Substitutions in a nanobody against a Polyangium helix-turn-helix protein

The target is a helix-turn-helix protein from Polyangium.

Target sequence: MSEHEKEPPSTPAVLTDEQAARVRERLERFARGTSVRIAARSLGYARRYMHAVIAGEIRPSVHFAAQVARVTRVDLAALLGLPGAAP

Starting nanobody: QVQLQESGGGLVQAGGSLRLSCAASGRTSSIPVMGWFRQAPGKEREFVAAIVRVNGFTNYADSVKGRFTISRDNAKNTVYLQMNSLKPEDTAVYYCAAFSLDYSPEEERYWGQGTQVTVSS

Modelled complex:
């Protein structure tokens, strides 16, 4: 790790490929709309980790998805595309 | 669907201070980040500062770090930019910015009209 950001959390559950793609898209938009630096600091993760998630080199955890949802102000269920979720 | 209203600009002597305000209205519940950019005559608009709504994390351009402070009042949907130790090179139109991720990428950036800050030597 090149940064002193928060360590990746333990992996309690696995997102589906579609759910992971939704998380990556939201993260990409947040980073493009602000900056990679602001996005990484906001999530408490290193820039390198952020790039790896975006590039598909690592799969985002449910915990990471929850942080993306919280920081970008959307319900986690809506972010993941779960049935009946409100936007 | 978001409207931004800046205030607090003006003329100030070098070394002085100003406080800018930006009130957001409309659909503000889904704005994760607000901030400030500036544009001097003949230059491109540049990032100044940003604050993340949910946790208050801030980021600053190197040129203003230590002199400017961004803060928020979430109840009023308002961000502030306290500008201390102002220099002539801080002279610019300052724009409030909001980023909303509720809409397509073409509609995610909102800008205020801008407020002039002029720092005389």
């Amino acid at each position: 790790m090149s940064e002193h950001e928060k360590e990746p959390p333990s992996t309690p559950a696995v997102l589906t490929d579609e759910q992971a793609a939704r998380v990556r898209e939201r993260l990409e938009r947040f980073a493009r709309g602000t900056s990679v630096r602001i996005a990484a600091r906001s999530l408490g993760y290193a820039r390198r980790y952020m790039h790896a998630v975006i590039a598909g080199e690592i799969r985002p955890s449910v915990h990471f998805a929850a942080q993306v949802a919280r920081v970008t102000r959307v319900d986690l269920a809506a972010l993941l595309g779960l049935p009946g979720a409100a936007p | 669907q978001v409207q931004l209203q800046e205030s607090g600009g003006g003329l100030v002597q070098a070394g002085g201070s100003l406080r800018l305000s930006c009130a957001a209205s409309g659909r503000t519940s889904s704005i994760p980040v607000m901030g400030w950019f500036r544009q001097a005559p003949g230059k491109e608009r540049e990032f100044v500062a940003a604050i993340v709504r949910v946790n208050g994390f801030t980021n600053y351009a190197d040129s203003v770090k230590g002199r400017f402070t961004i803060s928020r009042d979430n109840a009023k949907n308002t961000v502030y930019l306290q500008m201390n130790s102002l220099k002539p090179e801080d002279t610019a139109v300052y724009y409030c910015a909001a980023f909303s991720l509720d809409y397509s990428p073409e509609e995610e950036r909102y800008w205020g009209q801008g407020t002039q800050v002029t720092v005389s030597s």

Every structure and binding outcome here comes from computational prediction, and none has been measured.

1. Val52Ile/Val54Ala alters CDR2 of the starting nanobody, our first baseline, which has no reliable placement on the target. Does it weaken binding? Result: Yes, it is predicted to. The mutant cannot be placed reliably either, so there are no contacts to explain why.

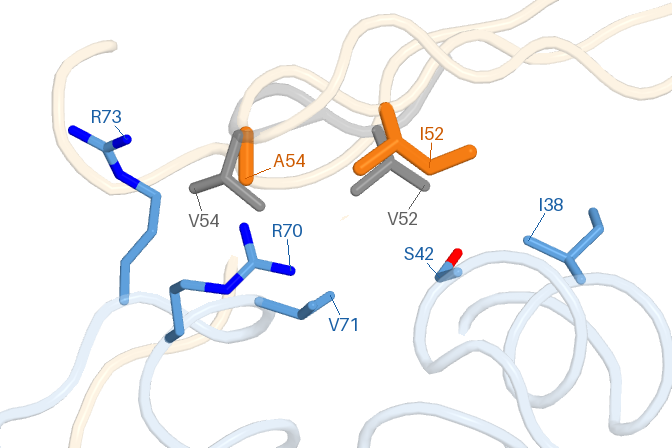
Val52Ile/Val54Ala with target Ile38, Ser42, Arg70, Val71 and Arg73; old side chains are gray, new ones orange and target residues blue. Each close-up shows one of several predicted models, with close polar atoms joined by dashes; the text goes by what most predictions agree on, which may be fewer bonds.

2. Asn55Val/Phe57Ile changes two other CDR2 residues, also without defined contacts. Is it positive, negative or null for affinity? Result: Strongly positive, by prediction, and this becomes the baseline. A definite interface appears, with Val55 against target Ser42 and Ile57 against target Ile38 and Arg41. Branched aliphatic side chains probably suit this helical surface, though neither substitution can be credited alone.

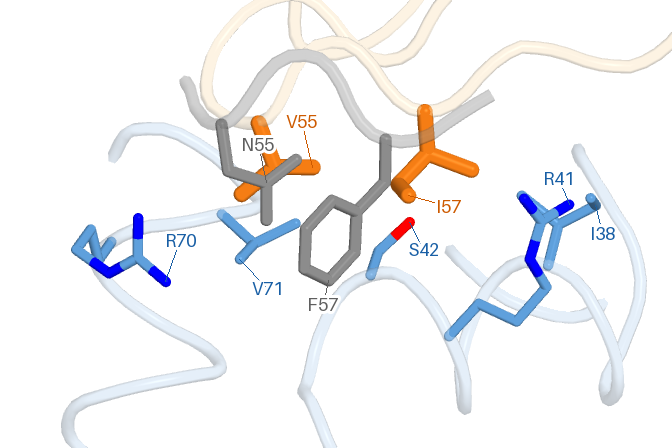
Asn55Val/Phe57Ile with target Ile38, Arg41 and Ser42.

3. Take Val33Asn/Glu108Ser. In CDR1, Val33 rests on target Phe30 and Thr34, while Glu108 in CDR3 forms salt bridges with target Arg29 and Arg32. True or false: the mutant would outperform the baseline. Result: False, it is expected to do far worse. No dependable pose remains, plausibly because nonpolar packing and charge pairing disappear together.

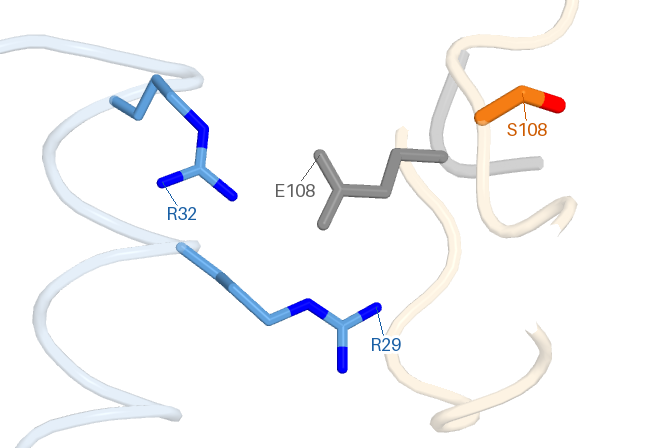
Glu108Ser, overlaid on the baseline pose, with target Arg29 and Arg32.

4. Pro32 in CDR1 lies against target Thr72, and Val55 against target Ser42. Does Pro32Ala/Val55Asn weaken binding? Result: Yes, predicted binding falls. Ala32 only grazes target Val71, Thr72 and Arg73. Asn55 hydrogen-bonds to the target's Ser42 backbone, but binder Val52, Ile57 and Asn59 lose contact with target Phe30, Ile38 and Arg37, respectively. The new bond may draw CDR2 out of position.

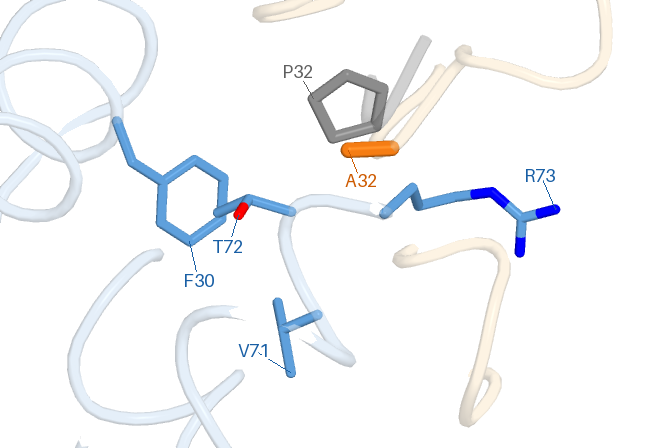
Pro32Ala with target Phe30, Val71, Thr72 and Arg73.

5. Ile57Phe/Pro105Asp replaces the isoleucine on target Ile38 and Arg41 and a CDR3 proline that brushes target Arg29. Would you rate it positive, negative or null? Result: Negative, with a large predicted loss. The nanobody no longer settles on the target. The ring may fit poorly, or CDR3 may need proline's rigidity.

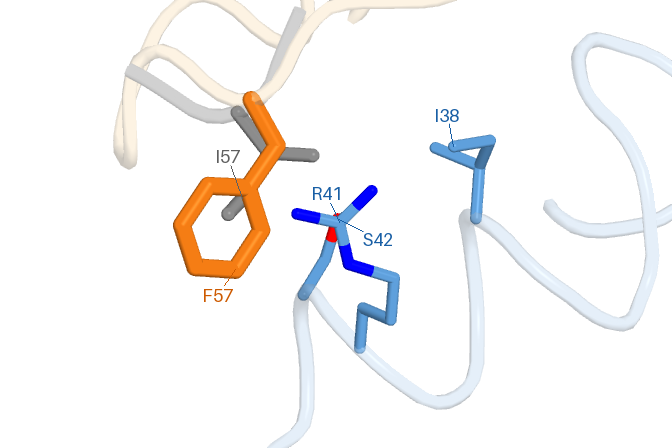
Ile57Phe with target Ile38, Arg41 and Ser42.

6. Pro32Gln/Pro105Glu replaces the prolines that sit on target Thr72 and skim target Arg29. True or false: this mutant would beat the baseline. Result: False, its computed binding is far poorer. Its placement is uncertain too, perhaps because long polar side chains fit badly or the loops become too flexible.

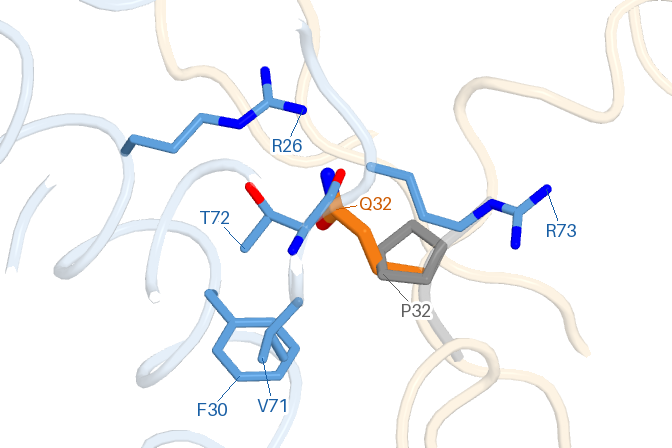
Pro32Gln, overlaid on the baseline pose, with target Phe30, Val71, Thr72 and Arg73.

7. Ser29 in CDR1 makes a backbone hydrogen bond to target Arg73, and Ile57 covers target Ile38 and Arg41. Does Ser29Phe/Ile57Phe weaken binding? Result: Yes, sharply, in the prediction. Phe29 keeps the backbone bond, but Phe57 trades target Ile38 for Ser42 while retaining Arg41. Binder Val33 also leaves target Thr34, and binder Phe99 leaves target Arg29. Both mutants that restore Phe57 fare badly, which suggests that isoleucine fits better.

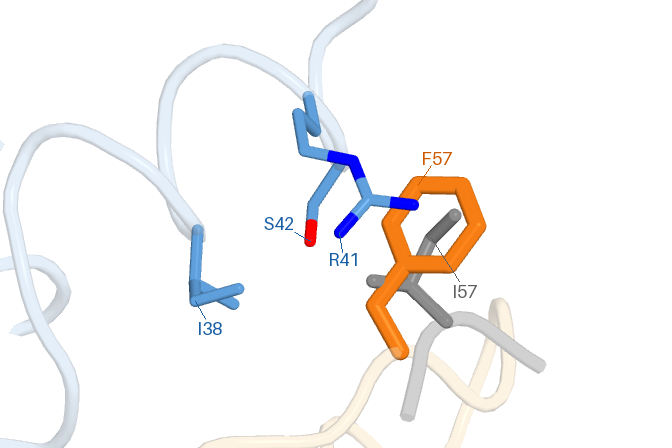
Ile57Phe with target Ile38, Arg41 and Ser42.

8. In CDR2, Asn59 hydrogen-bonds to target Arg37 and touches target Ile38. In CDR3, Leu101 nestles among target Arg26, Arg29, Phe30 and Thr72, with a backbone bond to that Arg26. Is Asn59Leu/Leu101Gln positive, negative or null? Result: Heavily negative for predicted affinity, leaving no trustworthy pose. Leucine cannot replace asparagine's side-chain hydrogen bond, and glutamine probably suits the site beside target Phe30 poorly.

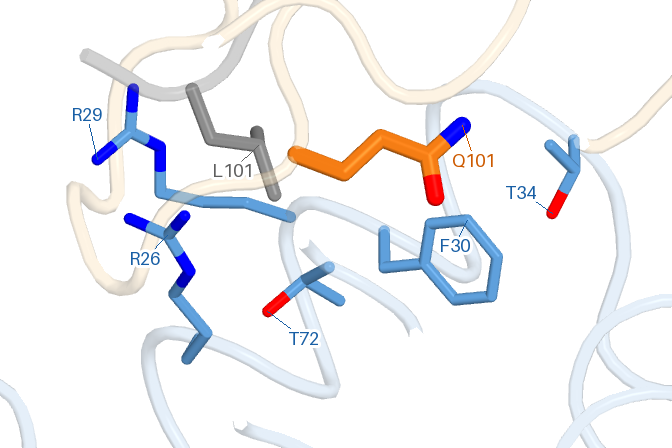
Leu101Gln, overlaid on the baseline pose, with target Arg26, Arg29, Phe30 and Thr72.

9. Consider Phe99Leu/Glu108Asp in CDR3. Phe99 contacts target Arg29, Phe30 and Gly33, and Glu108 pairs with target Arg29 and Arg32. True or false: the mutant would outperform the baseline. Result: True, it is predicted to, and both substitutions carry forward. Leu99 still meets target Phe30 and Gly33, Asp108 keeps the salt bridges, and Leu101 gains a backbone bond to target Arg29. Smaller side chains may let the loop sit closer.

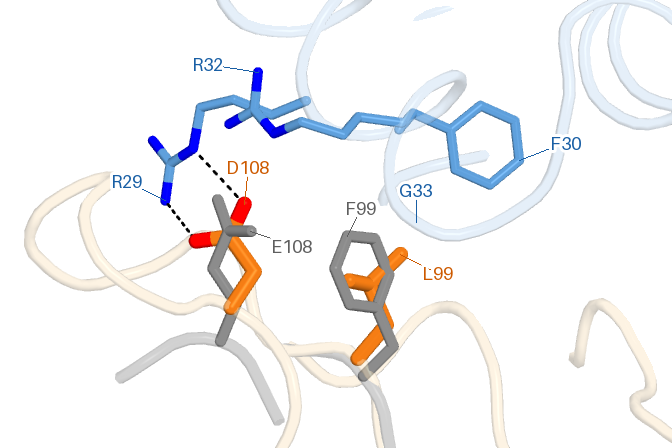
Phe99Leu/Glu108Asp with target Arg29, Phe30, Arg32 and Gly33.

10. Arg53 in CDR2 sits near the like charge of target Arg73, and Leu99 lies on target Phe30 and Gly33. Does Arg53Thr/Leu99Lys weaken binding? Result: Yes, modelled binding is weaker. Thr53 removes the charge conflict, and Lys99 hydrogen-bonds to the target backbone at Arg29, Phe30 and Arg32. However, binder Val33, Val54 and Arg109 lose contacts with target Thr34, Arg70 and Gly33, respectively. Burying lysine's charge may cost more than its bonds repay.

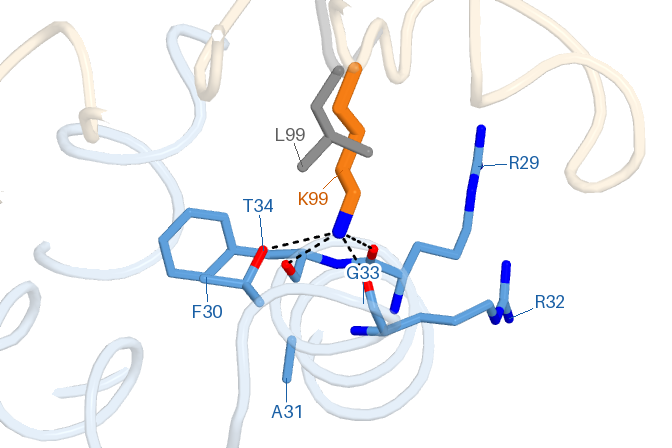
Leu99Lys with target Arg29, Phe30, Arg32 and Gly33.

11. Val52 touches target Phe30, while Val54 leans on target Arg70, Val71 and Arg73. Is Val52Met/Val54Glu positive, negative or null? Result: Negative, by a wide computed margin. Met52 reaches target Phe30, Thr34 and Ile38, and Glu54 forms a salt bridge with target Arg73, yet Ile57 loses target Ile38. Methionine may crowd it out, though the contacts hardly explain so large a drop.

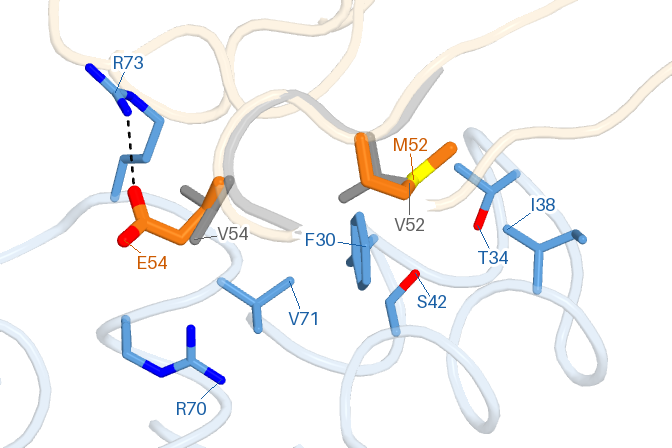
Val52Met/Val54Glu with target Phe30, Thr34, Ile38, Arg70, Val71 and Arg73.

12. Ser30Gly/Asp102Tyr changes a CDR1 serine just touching target Arg73 and a CDR3 aspartate just touching target Arg29. True or false: the mutant would bind better. Result: False, a near tie is predicted, and the baseline stays. Gly30 has no lasting contact, Tyr102 remains peripheral, and the backbone bond to target Arg73 passes from binder Ser29 to Ile31. Neither side chain seems to contribute much in this baseline.

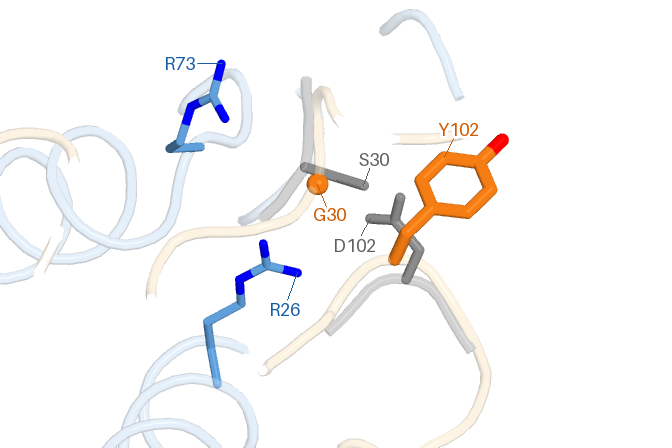
Ser30Gly/Asp102Tyr with target Arg26 and Arg73.

13. Pro32 rests on target Thr72, and Leu101 fills the space among target Arg26, Arg29, Phe30 and Thr72. Does Pro32Ala/Leu101Phe weaken binding? Result: No, it strengthens predicted binding and becomes the baseline. Both new residues keep their predecessors' partners, and binder Asp102 gains a salt bridge with target Arg26, although Leu99 leaves target Phe30. The aromatic ring may fill the site better. Since Ala32 is tolerated here, Val55Asn looks the likelier culprit in mutant 4.

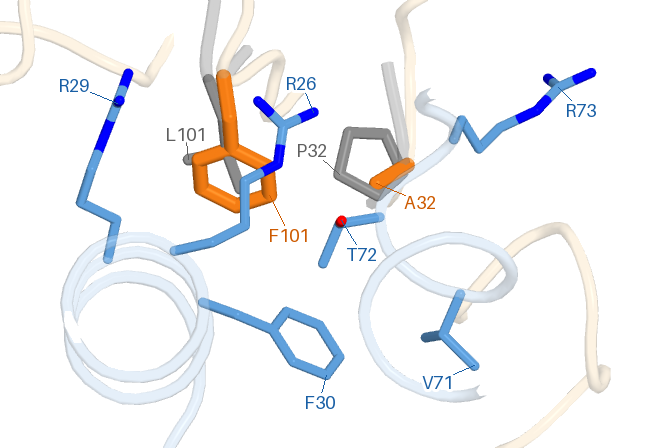
Pro32Ala/Leu101Phe with target Arg26, Arg29, Phe30 and Thr72.

14. Ile57 lies across target Ile38 and Arg41, and Arg109 in CDR3 hydrogen-bonds to the target's Gly33 backbone. Is Ile57Ser/Arg109Gly positive, negative or null? Result: Very negative for expected affinity. No clear binding arrangement survives, probably because these small residues give up anchors in two loops at once.

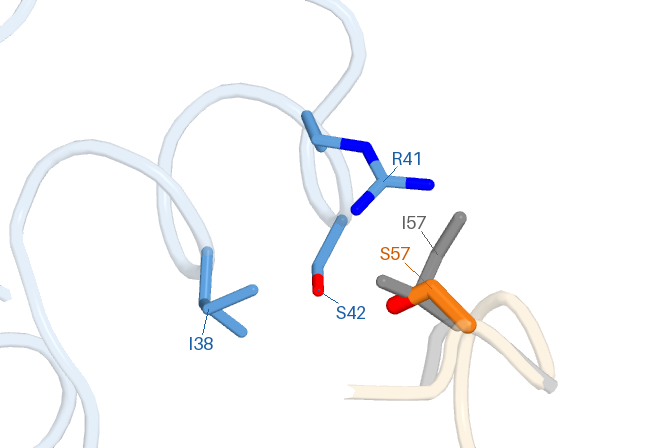
Ile57Ser, overlaid on the baseline pose, with target Ile38, Arg41 and Ser42.

15. Val55Asn/Arg109Tyr replaces the valine on target Ser42 and the arginine bonded to target Gly33. True or false: the mutant would outperform the baseline. Result: False, it is predicted to fall far short. Tyr109 keeps that bond, and Asn55 bonds to the target's Ser42 backbone. As in mutant 4, though, Val52 and Ile57 lose target Phe30 and Ile38, again suggesting that Asn55 displaces CDR2. Phe101 also loses its backbone bond to target Arg26.

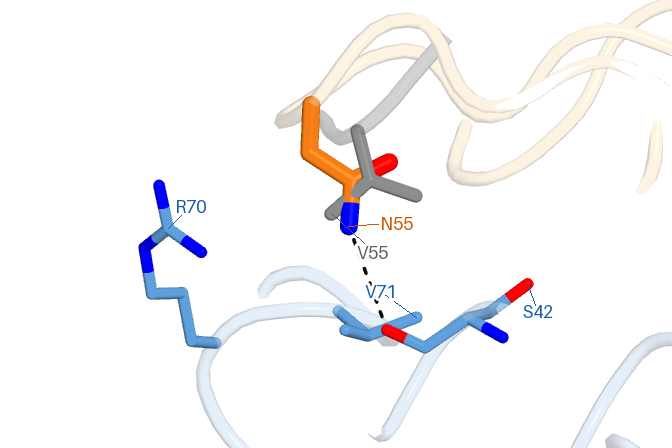
Val55Asn with target Ser42, Arg70 and Val71.

16. Ile31 in CDR1 makes a backbone bond to target Arg73, and Asp108 bridges target Arg29 and Arg32. Does Ile31Gln/Asp108Met weaken binding? Result: Yes, the predicted loss is large. Gln31 scarcely reaches target Arg73, and uncharged Met108 merely rests against target Arg29. Phe101 loses its backbone bonds and Asp102 its salt bridge, so the acid at 108 may hold much of CDR3 in place.

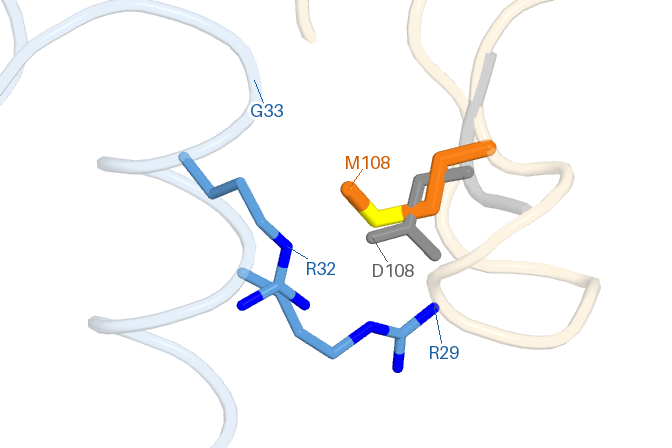
Asp108Met with target Arg29, Arg32 and Gly33.

17. Ser30 brushes target Arg73, and Ser104 in CDR3 brushes target Arg29. Is Ser30Tyr/Ser104Phe positive, negative or null? Result: Negative, the prediction suggests. Tyr30 only skims target Thr72, Arg73 and Pro87, and Phe104 finds no steady partner. Backbone bonding to target Arg29 shifts from binder Phe101 and Tyr103 to Asp102, which loses its salt bridge. The added bulk may rearrange CDR3.

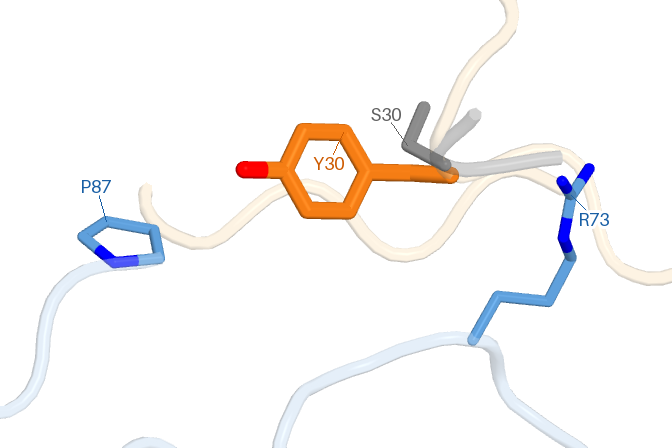
Ser30Tyr with target Arg73 and Pro87.

The best design overall is mutant 13, which carries Pro32Ala/Asn55Val/Phe57Ile/Phe99Leu/Leu101Phe/Glu108Asp and is predicted to bind far better than the start.

Final sequence: QVQLQESGGGLVQAGGSLRLSCAASGRTSSIAVMGWFRQAPGKEREFVAAIVRVVGITNYADSVKGRFTISRDNAKNTVYLQMNSLKPEDTAVYYCAALSFDYSPEEDRYWGQGTQVTVSS

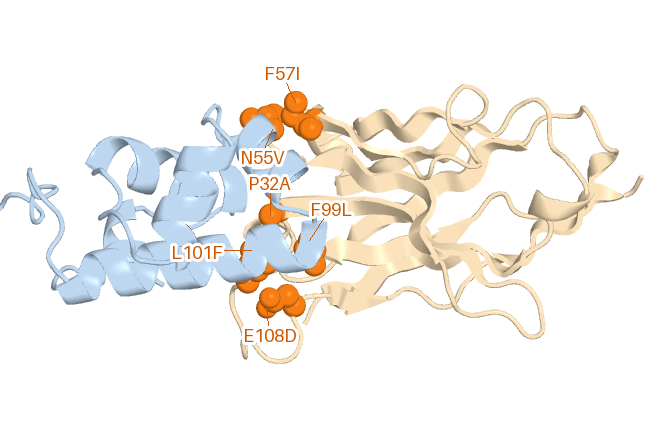
The final complex, with the target pale blue, the binder pale orange and side chains that differ from the start as orange spheres.

So what does this target want? In CDR2, the predictions favor compact nonpolar side chains: Val52 on target Phe30, Val54 around target Val71, Val55 on target Ser42, and Ile57 on target Ile38 and Arg41, with polar Asn59 bonding to target Arg37. In CDR3, they favor Leu99 on target Gly33, a large hydrophobe at 101 beside target Phe30, and an acid at 108 for target Arg29 and Arg32, supported by Asp102 and Arg109. CDR1 adds modest nonpolar residues at 32 and 33 and backbone bonds to target Arg73.

The predictions disfavor asparagine at binder position 55, phenylalanine or serine at 57, polar replacements at 33, 99 or 101, acids in place of Pro105, and loss of the charge at 108. Because the substitutions come in pairs, each preference is an inference. A new hydrogen bond or salt bridge seems a poor trade when neighboring packing is lost with it.